# Mutating a minibinder against an ASCH domain-containing protein

The target is an ASCH domain-containing protein from Bacteria candidate phyla.

Target sequence: MKTIYFTVGEPYKSLILQGKKTVEGRLCKGKFSELQVGDFLQFQDTGECLEIIALTHYPSFKAMLENEGLKHTLPGITEIDHGREVYYQFYTPEEEKTFGVLAISIRLKTT

Starting binder sequence: NVLELSDAAEAMLRRLLSMSEEERVRFVLEEENRRRLLAYYMKYGASSPALRAIYDDVSNEVAP

Here is the predicted structure of the unmutated complex.
């Protein structure tokens, strides 16, 4: 069991804390490539802790959005193409192809 | 080689090199900063090891 610190841009951090966003999407790169179910993600700025309950690999953000659903990944976004554009504000298509996408299913840690 | 950084891309690279890791994360949290860095990385990353290294340090640190 390990804890990885991470940062999420608003409004999506707040949506995680409200339980609305339940799937975090990252490149399968660096510290995220070493995750296992039962590990934790912790917000670097505010300290809330999330349990990883599933890990699913996809070849692209489009595939992740289609299979996990916009309501779980990007609540408030209603079209897949729009969701892809949101991720491309953070990632290049080259990186996506090189590393692939990791869908991290999360829940708020209970005490 | 041979694609040289524009003056703007070089200026951004120099700014980022002077920052701490935490400052770089805060820098890429801002949408305009992130968009510009992505654009420079897409254009110059193959020919600039310094820009690639900086981008790799902040890549995947912030997401929606």
């Amino acid at each position: 069991m390990k804890t990885i610190y991470f940062t999420v841009g608003e409004p999506y951090k707040s949506l995680i804390l409200q339980g609305k966003k339940t799937v975090e999407g990252r490149l399968c790169k660096g510290k995220f490539s070493e995750l296992q179910v039962g590990d934790f993600l912790q917000f670097q700025d505010t300290g809330e802790c999330l349990e990883i309950i599933a890990l699913t690999h996809y070849p692209s953000f489009k595939a992740m959005l289609e299979n996990e659903g916009l309501k779980h990944t990007l609540p408030g976004i209603t079209e897949i193409d729009h969701g892809r554009e949101v991720y491309y504000q953070f990632y290049t298509p080259e990186e996506e192809k090189t590393f692939g996408v990791l869908a991290i299913s999360i829940r708020l840690k209970t005490t | 080689n041979v694609l040289e950084l524009s003056d703007a891309a070089e200026a951004m690279l120099r700014r980022l090199l002077s920052m701490s890791e935490e400052e770089r994360v805060r820098f890429v949290l801002e949408e305009e900063n992130r968009r510009r860095l992505l654009a420079y990385y897409m254009k110059y990353g193959a020919s600039s090891p310094a820009l690639r290294a900086i981008y790799d340090d902040v890549s995947n640190e912030v997401a929606p």

All structures and effects described here are computed predictions, and none has been confirmed by experiment.

## R26->E

Q: Binder R26, in helix 2, has no consistent contact with the target. What does reversing its charge with R26->E do?

A: Predicted binding is essentially unchanged, and the starting design remains the running best. The glutamate does not engage the target either, which probably explains why the charge matters little.

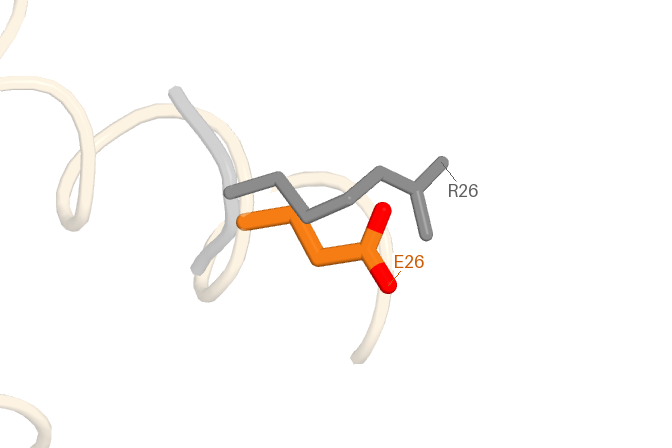
R26->E, with the old side chain gray and the new one orange; target residues, blue in other close-ups, are too distant to appear. In every panel, a dashed line is a polar contact in that particular model; a bond that most other predictions lack is treated as absent in the text.

## V62->L

Q: Binder V62, in the C-terminal loop, rests against target T7 and F90. How does the larger side chain of V62->L fare?

A: The mutation is expected to reduce affinity sharply. Leucine keeps both partners and adds target V8, but binder L29 leaves target T7. The extra bulk may disturb a close fit.

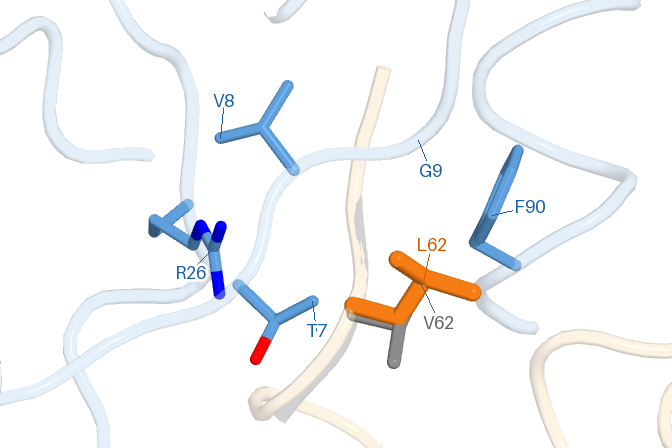
V62->L beside target T7, V8 and F90.

## L29->Y

Q: Binder L29, in helix 2, lies against target T7. What follows from L29->Y?

A: Affinity is expected to stay about the same, so the mutation is not kept. Tyrosine adds a hydrogen bond to target T7 and reaches target Q44, while binder V25 loses touch with T7. The gains and the loss may cancel.

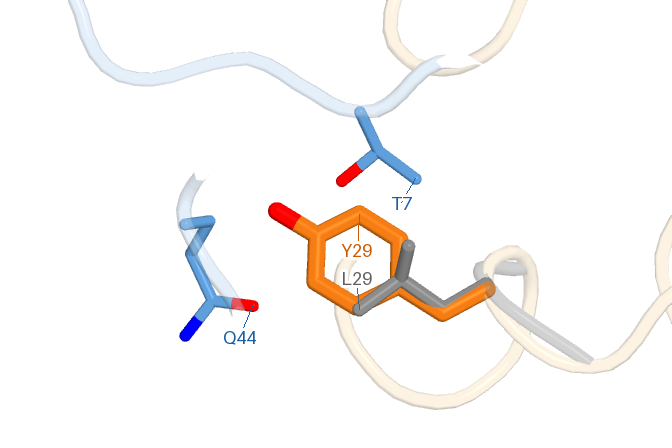
L29->Y with target T7 and Q44, the old binder overlaid on the new pose.

## N60->P

Q: Binder N60, in helix 4, nestles among target R26, L27, F32 and Y91. It hydrogen-bonds to target Y91 and the backbone of L27 and K29, while its own backbone bonds to target R26. What does N60->P do?

A: This variant is predicted to destabilize the complex severely, and no reliable bound arrangement emerges. Proline cannot reproduce asparagine's side-chain hydrogen bonds and restricts the backbone, either of which could be responsible.

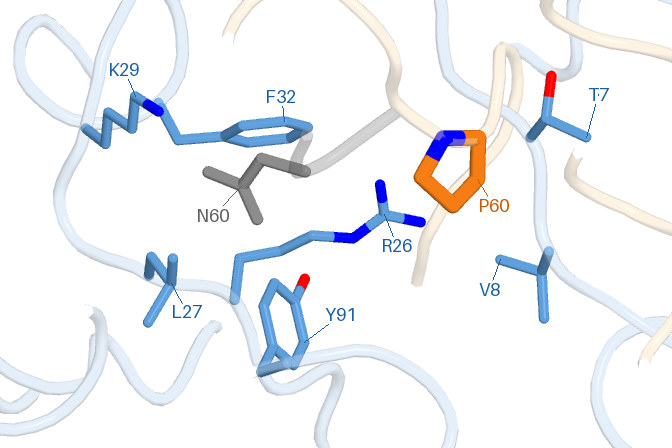
N60->P overlaid on the earlier pose, near target R26, L27, K29, F32 and Y91.

## Y55->K

Q: Binder Y55, in helix 4, leans on target E95 and hydrogen-bonds to it. How does Y55->K compare with the running best?

A: It is predicted to impair binding. Lysine forms a salt bridge with target E95, but the backbone of binder E61 loses its bond to target R26. An ion pair on a flexible side chain apparently cannot replace tyrosine's combined packing and hydrogen bonding.

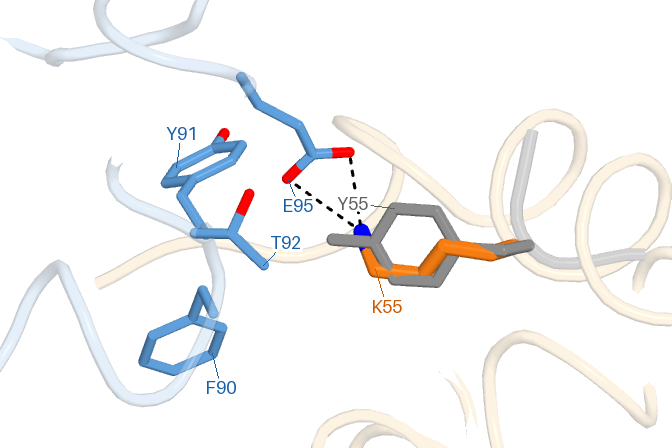
Y55->K near target F90, Y91, T92 and E95.

## E31->R

Q: Binder E31, in helix 3, only grazes target Q89. What is the effect of E31->R?

A: Affinity is expected to be greatly reduced. The binder can no longer be placed on the target with confidence, and the faint original contact does not explain so large an effect.

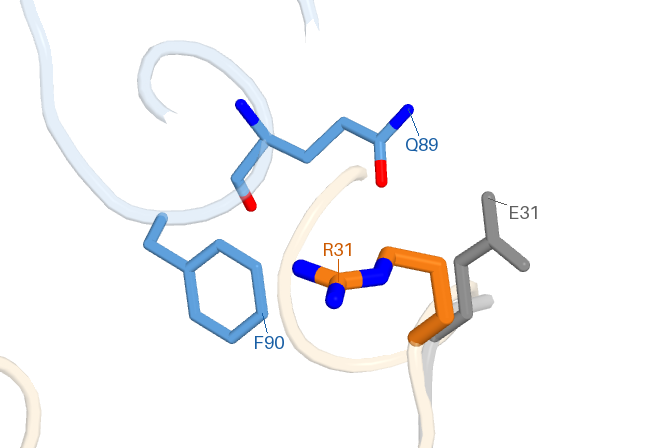
E31->R overlaid on the earlier pose, with target Q89 and F90.

## Y55->L

Q: Y55->L puts an aliphatic side chain where the binder's tyrosine touches and hydrogen-bonds to target E95. What happens?

A: The mutation is predicted to impair binding severely, leaving the binder's position uncertain. Leucine is shorter and has no polar group, so it probably makes a poor partner for the target's carboxylate.

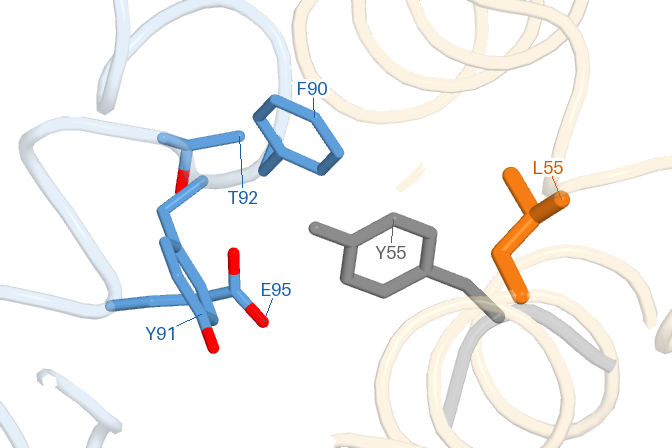
Y55->L overlaid on the earlier pose, with target F90, Y91, T92 and E95.

## E61->A

Q: Binder E61, at the end of helix 4, forms a salt bridge with target K31, and its backbone hydrogen-bonds to target R26. What does trimming it with E61->A do?

A: Alanine is expected to reduce affinity. The backbone bond survives while the salt bridge disappears, suggesting that the charge pair contributes in its own right.

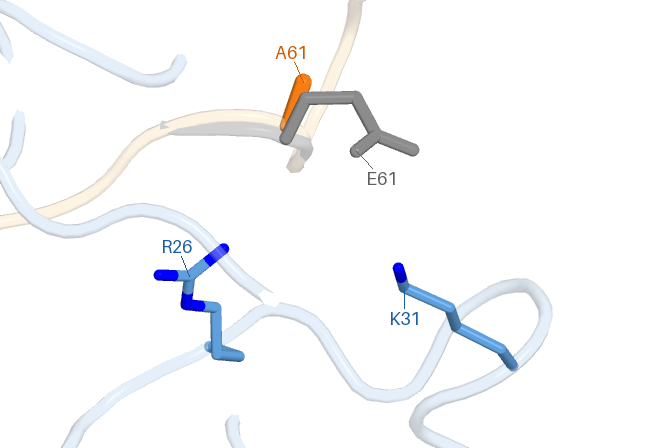
E61->A with target R26 and K31.

## L38->F

Q: Binder L38, in helix 3, sits against target Q89, F90 and Y91. How does an aromatic ring fare here in L38->F?

A: The ring is predicted to destabilize the complex strongly. The binder shifts, and F38 meets target E94, E95, T98 and F99 instead. Binder V25 and L29 leave target T7, with L29 moving to target F90, and binder M42 trades target T92 for T98. Phenylalanine may be too bulky for the site leucine occupies.

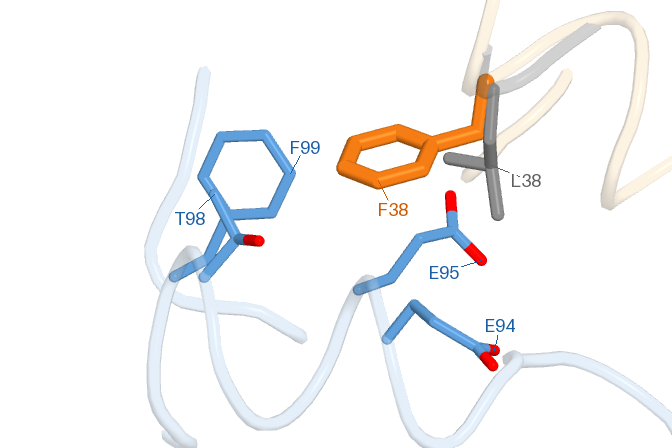
L38->F with target E94, E95, T98 and F99, the old binder overlaid on the new pose.

## A63->G

Q: Binder A63, in the terminal loop, touches target R26 and Y91 and shares a backbone-to-backbone hydrogen bond with target G9. What comes of removing its methyl group with A63->G?

A: This mutation is predicted to improve binding, and the variant becomes the running best. Glycine keeps the bond to target G9 and adds one to the backbone of target T7, although binder N60 loses its bond to target Y91. A smaller, more flexible residue plausibly lets the two main chains pair more closely.

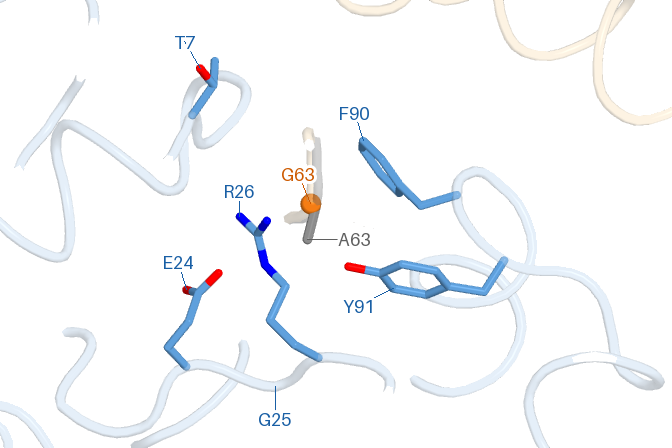
A63->G among target T7, E24, R26 and Y91.

## D56->E

Q: In the running best, which now carries G63, binder D56 in helix 4 forms a salt bridge with target K29. What does D56->E do?

A: The longer acid is expected to reduce affinity. It only brushes target K29, and binder N60 loses its bond to that residue's backbone. Since the charge is the same, aspartate's shorter reach probably suits the spacing better.

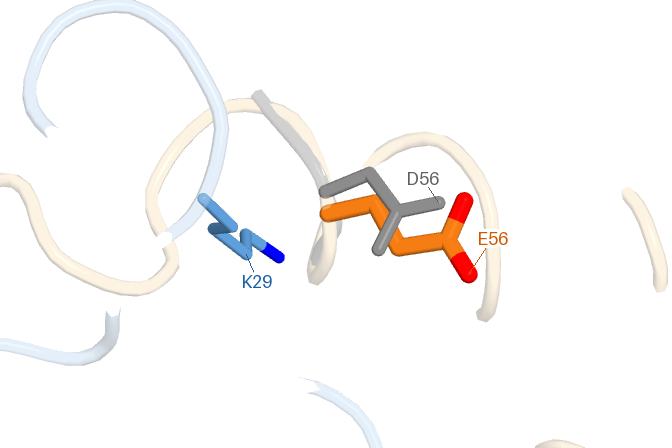
D56->E beside target K29.

## P64->K

Q: The binder's last residue, P64, tucks among target Y12, L74, V86, Y87 and F90, with a backbone hydrogen bond to target K21. How does P64->K fare?

A: Binding is predicted to be heavily impaired, and no dependable placement is found. A long, charged side chain is probably ill suited to the aromatic and aliphatic pocket around the compact proline ring.

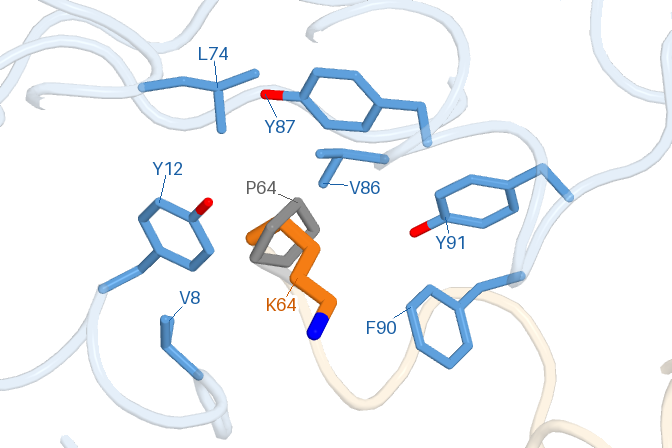
P64->K with target Y12, L74, V86, Y87 and F90.

## E31->F

Q: E31->F places a hydrophobic ring where the binder's glutamate makes only glancing contact with target Q89. What is the result?

A: The variant is predicted to destabilize the complex greatly. Phenylalanine settles against target Q89, and binder N60 regains its bond to target Y91 while losing the one to the target K29 backbone. These contacts offer no clear explanation. Because arginine also fares poorly, glutamate may have a role beyond direct contact.

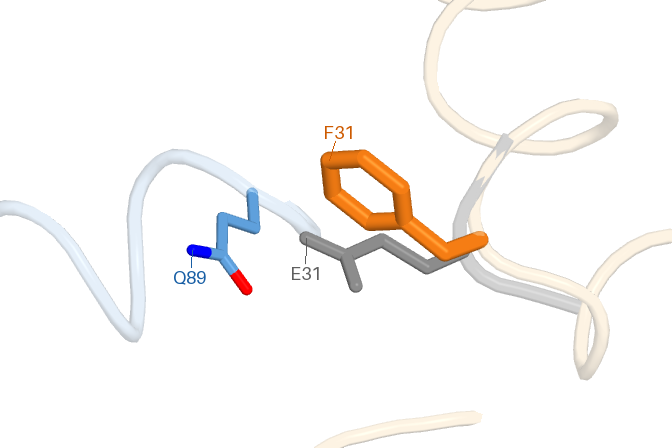
E31->F beside target Q89.

## N60->R

Q: Binder N60 still fits among target R26, L27, F32 and Y91 and bonds to the target backbone at L27 and K29. What does N60->R do?

A: Arginine is expected to reduce affinity drastically. It merely skims target R26, K31 and F32. Binder S59 loses its bonds to target K29 and E95, and binder P64 loses contact with target L74. A long cation probably fits poorly in this compact site bordered by positive charges.

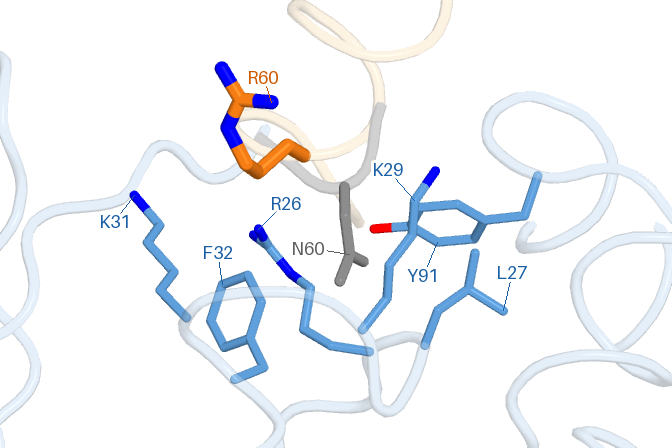
N60->R near target R26, L27, K29, K31 and F32.

## E61->L

Q: Binder E61 pairs with target K31, and in the running best its backbone bonds to both target R26 and the main chain of target T7. What follows from E61->L?

A: This mutation is predicted to impair binding strongly. The backbone bonds persist, but the salt bridge is gone, and binder E21 pairs with target K31 instead. Binder R34, L38 and Y41 lose contacts with target Q89, F90 and T92, respectively. The original charge pair may help orient the binder.

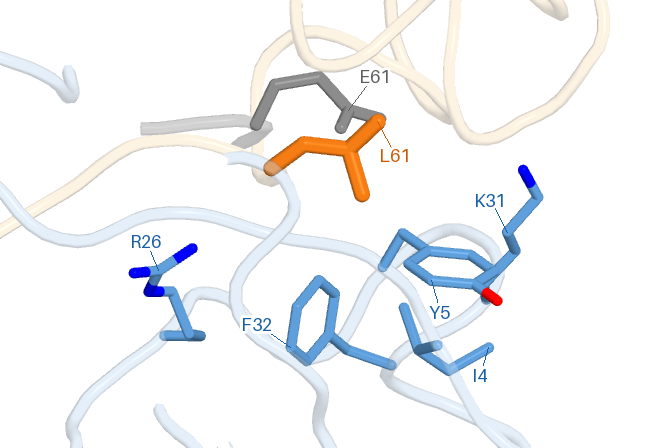
E61->L with target Y5, R26, K31 and F32.

## E61->R

Q: E61->R reverses the charge of the binder residue that forms a salt bridge with target K31. How does it compare?

A: The complex is predicted to be much less stable. Arginine keeps the backbone bonds and adds a hydrogen bond to the backbone of target Y5, but it brings positive charge near target K31. The same helix 3 contacts vanish as with leucine. Taken together, the variants here suggest that K31 favors an acidic partner.

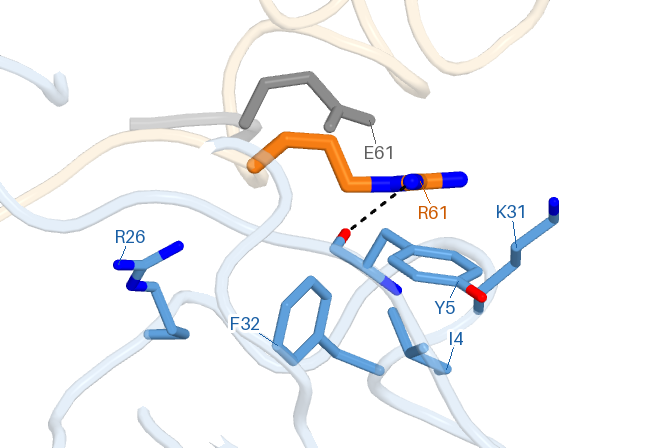
E61->R with target Y5, R26, K31 and F32.

## Y55->E

Q: Binder Y55 still lies against target E95 and hydrogen-bonds to it. What does Y55->E do?

A: The variant is expected to reduce affinity steeply. The new glutamate stays against target E95, putting like charges together. Binder S59 loses its bond to E95, and binder V25 leaves target T7. Repulsion probably adds to the cost of losing tyrosine.

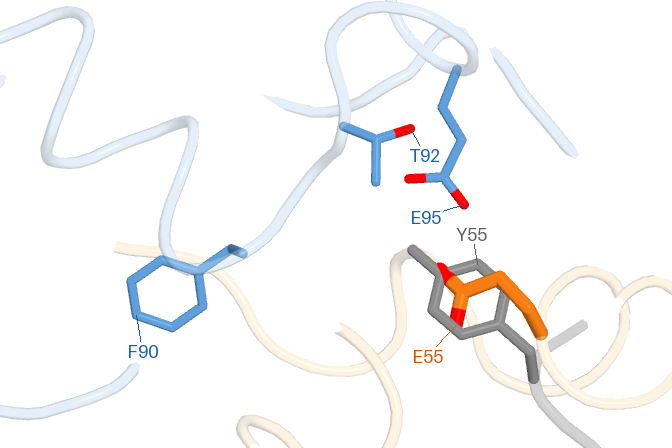
Y55->E near target F90, T92 and E95.

## S59->M

Q: Binder S59, in helix 4, hydrogen-bonds to target K29 and E95. What happens with the longer, nonpolar side chain of S59->M?

A: Methionine is predicted to stabilize the complex, and it joins G63 in the running best. It gives up serine's hydrogen bonds and rests against target F90. Binder N60 loses its contacts with target R26 and its bond to the target L27 backbone, while binder D56 comes near the like charge of target E95. Hydrophobic contact with F90 plausibly outweighs these costs.

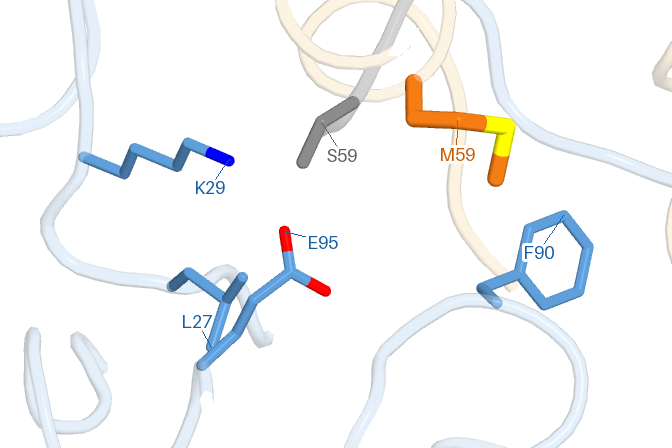
S59->M among target L27, K29, F90 and E95.

## The design with A63->G and S59->M

The best design overall carries A63->G and S59->M. Together they are expected to enhance affinity greatly over the starting design, and the interface is predicted with confidence.

Final binder sequence: NVLELSDAAEAMLRRLLSMSEEERVRFVLEEENRRRLLAYYMKYGASSPALRAIYDDVMNEVGP

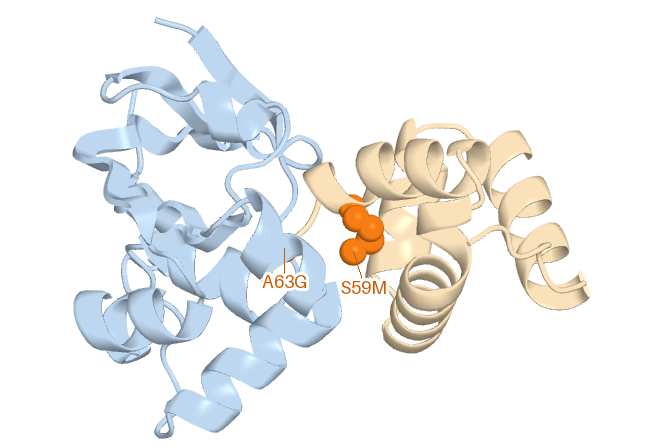
The whole final complex, with the target pale blue, the binder pale orange and the side chains changed by S59->M and A63->G as orange spheres.

## What this target wants from a binder

The predictions favor a binder whose C-terminal loop fits closely into the target. That means valine at 62 against target T7 and F90, glycine at 63 pairing with the backbone of target T7 and G9, and proline at 64 in the pocket of target Y12, V86, Y87 and F90. Target F90 is a hub for packing, also met by binder R34, L38 and M59.

Along helix 4, the favored polar residues are tyrosine at 55 for target E95, aspartate at 56 for target K29, asparagine at 60 for the target backbone around K29, and glutamate at 61 for target K31. Glutamate is also preferred at binder position 31, for unclear reasons, whereas binder positions 26 and 29 tolerate the mutations tried.

The predictions argue against the bulkier residues tried at binder positions 38 and 62, proline or arginine at 60, lysine at 64, a longer acid at 56, and loss of the tyrosine at 55 or the negative charge at 61. A new local contact does not ensure better predicted binding, so each mutation is best judged by its effect on the whole interface.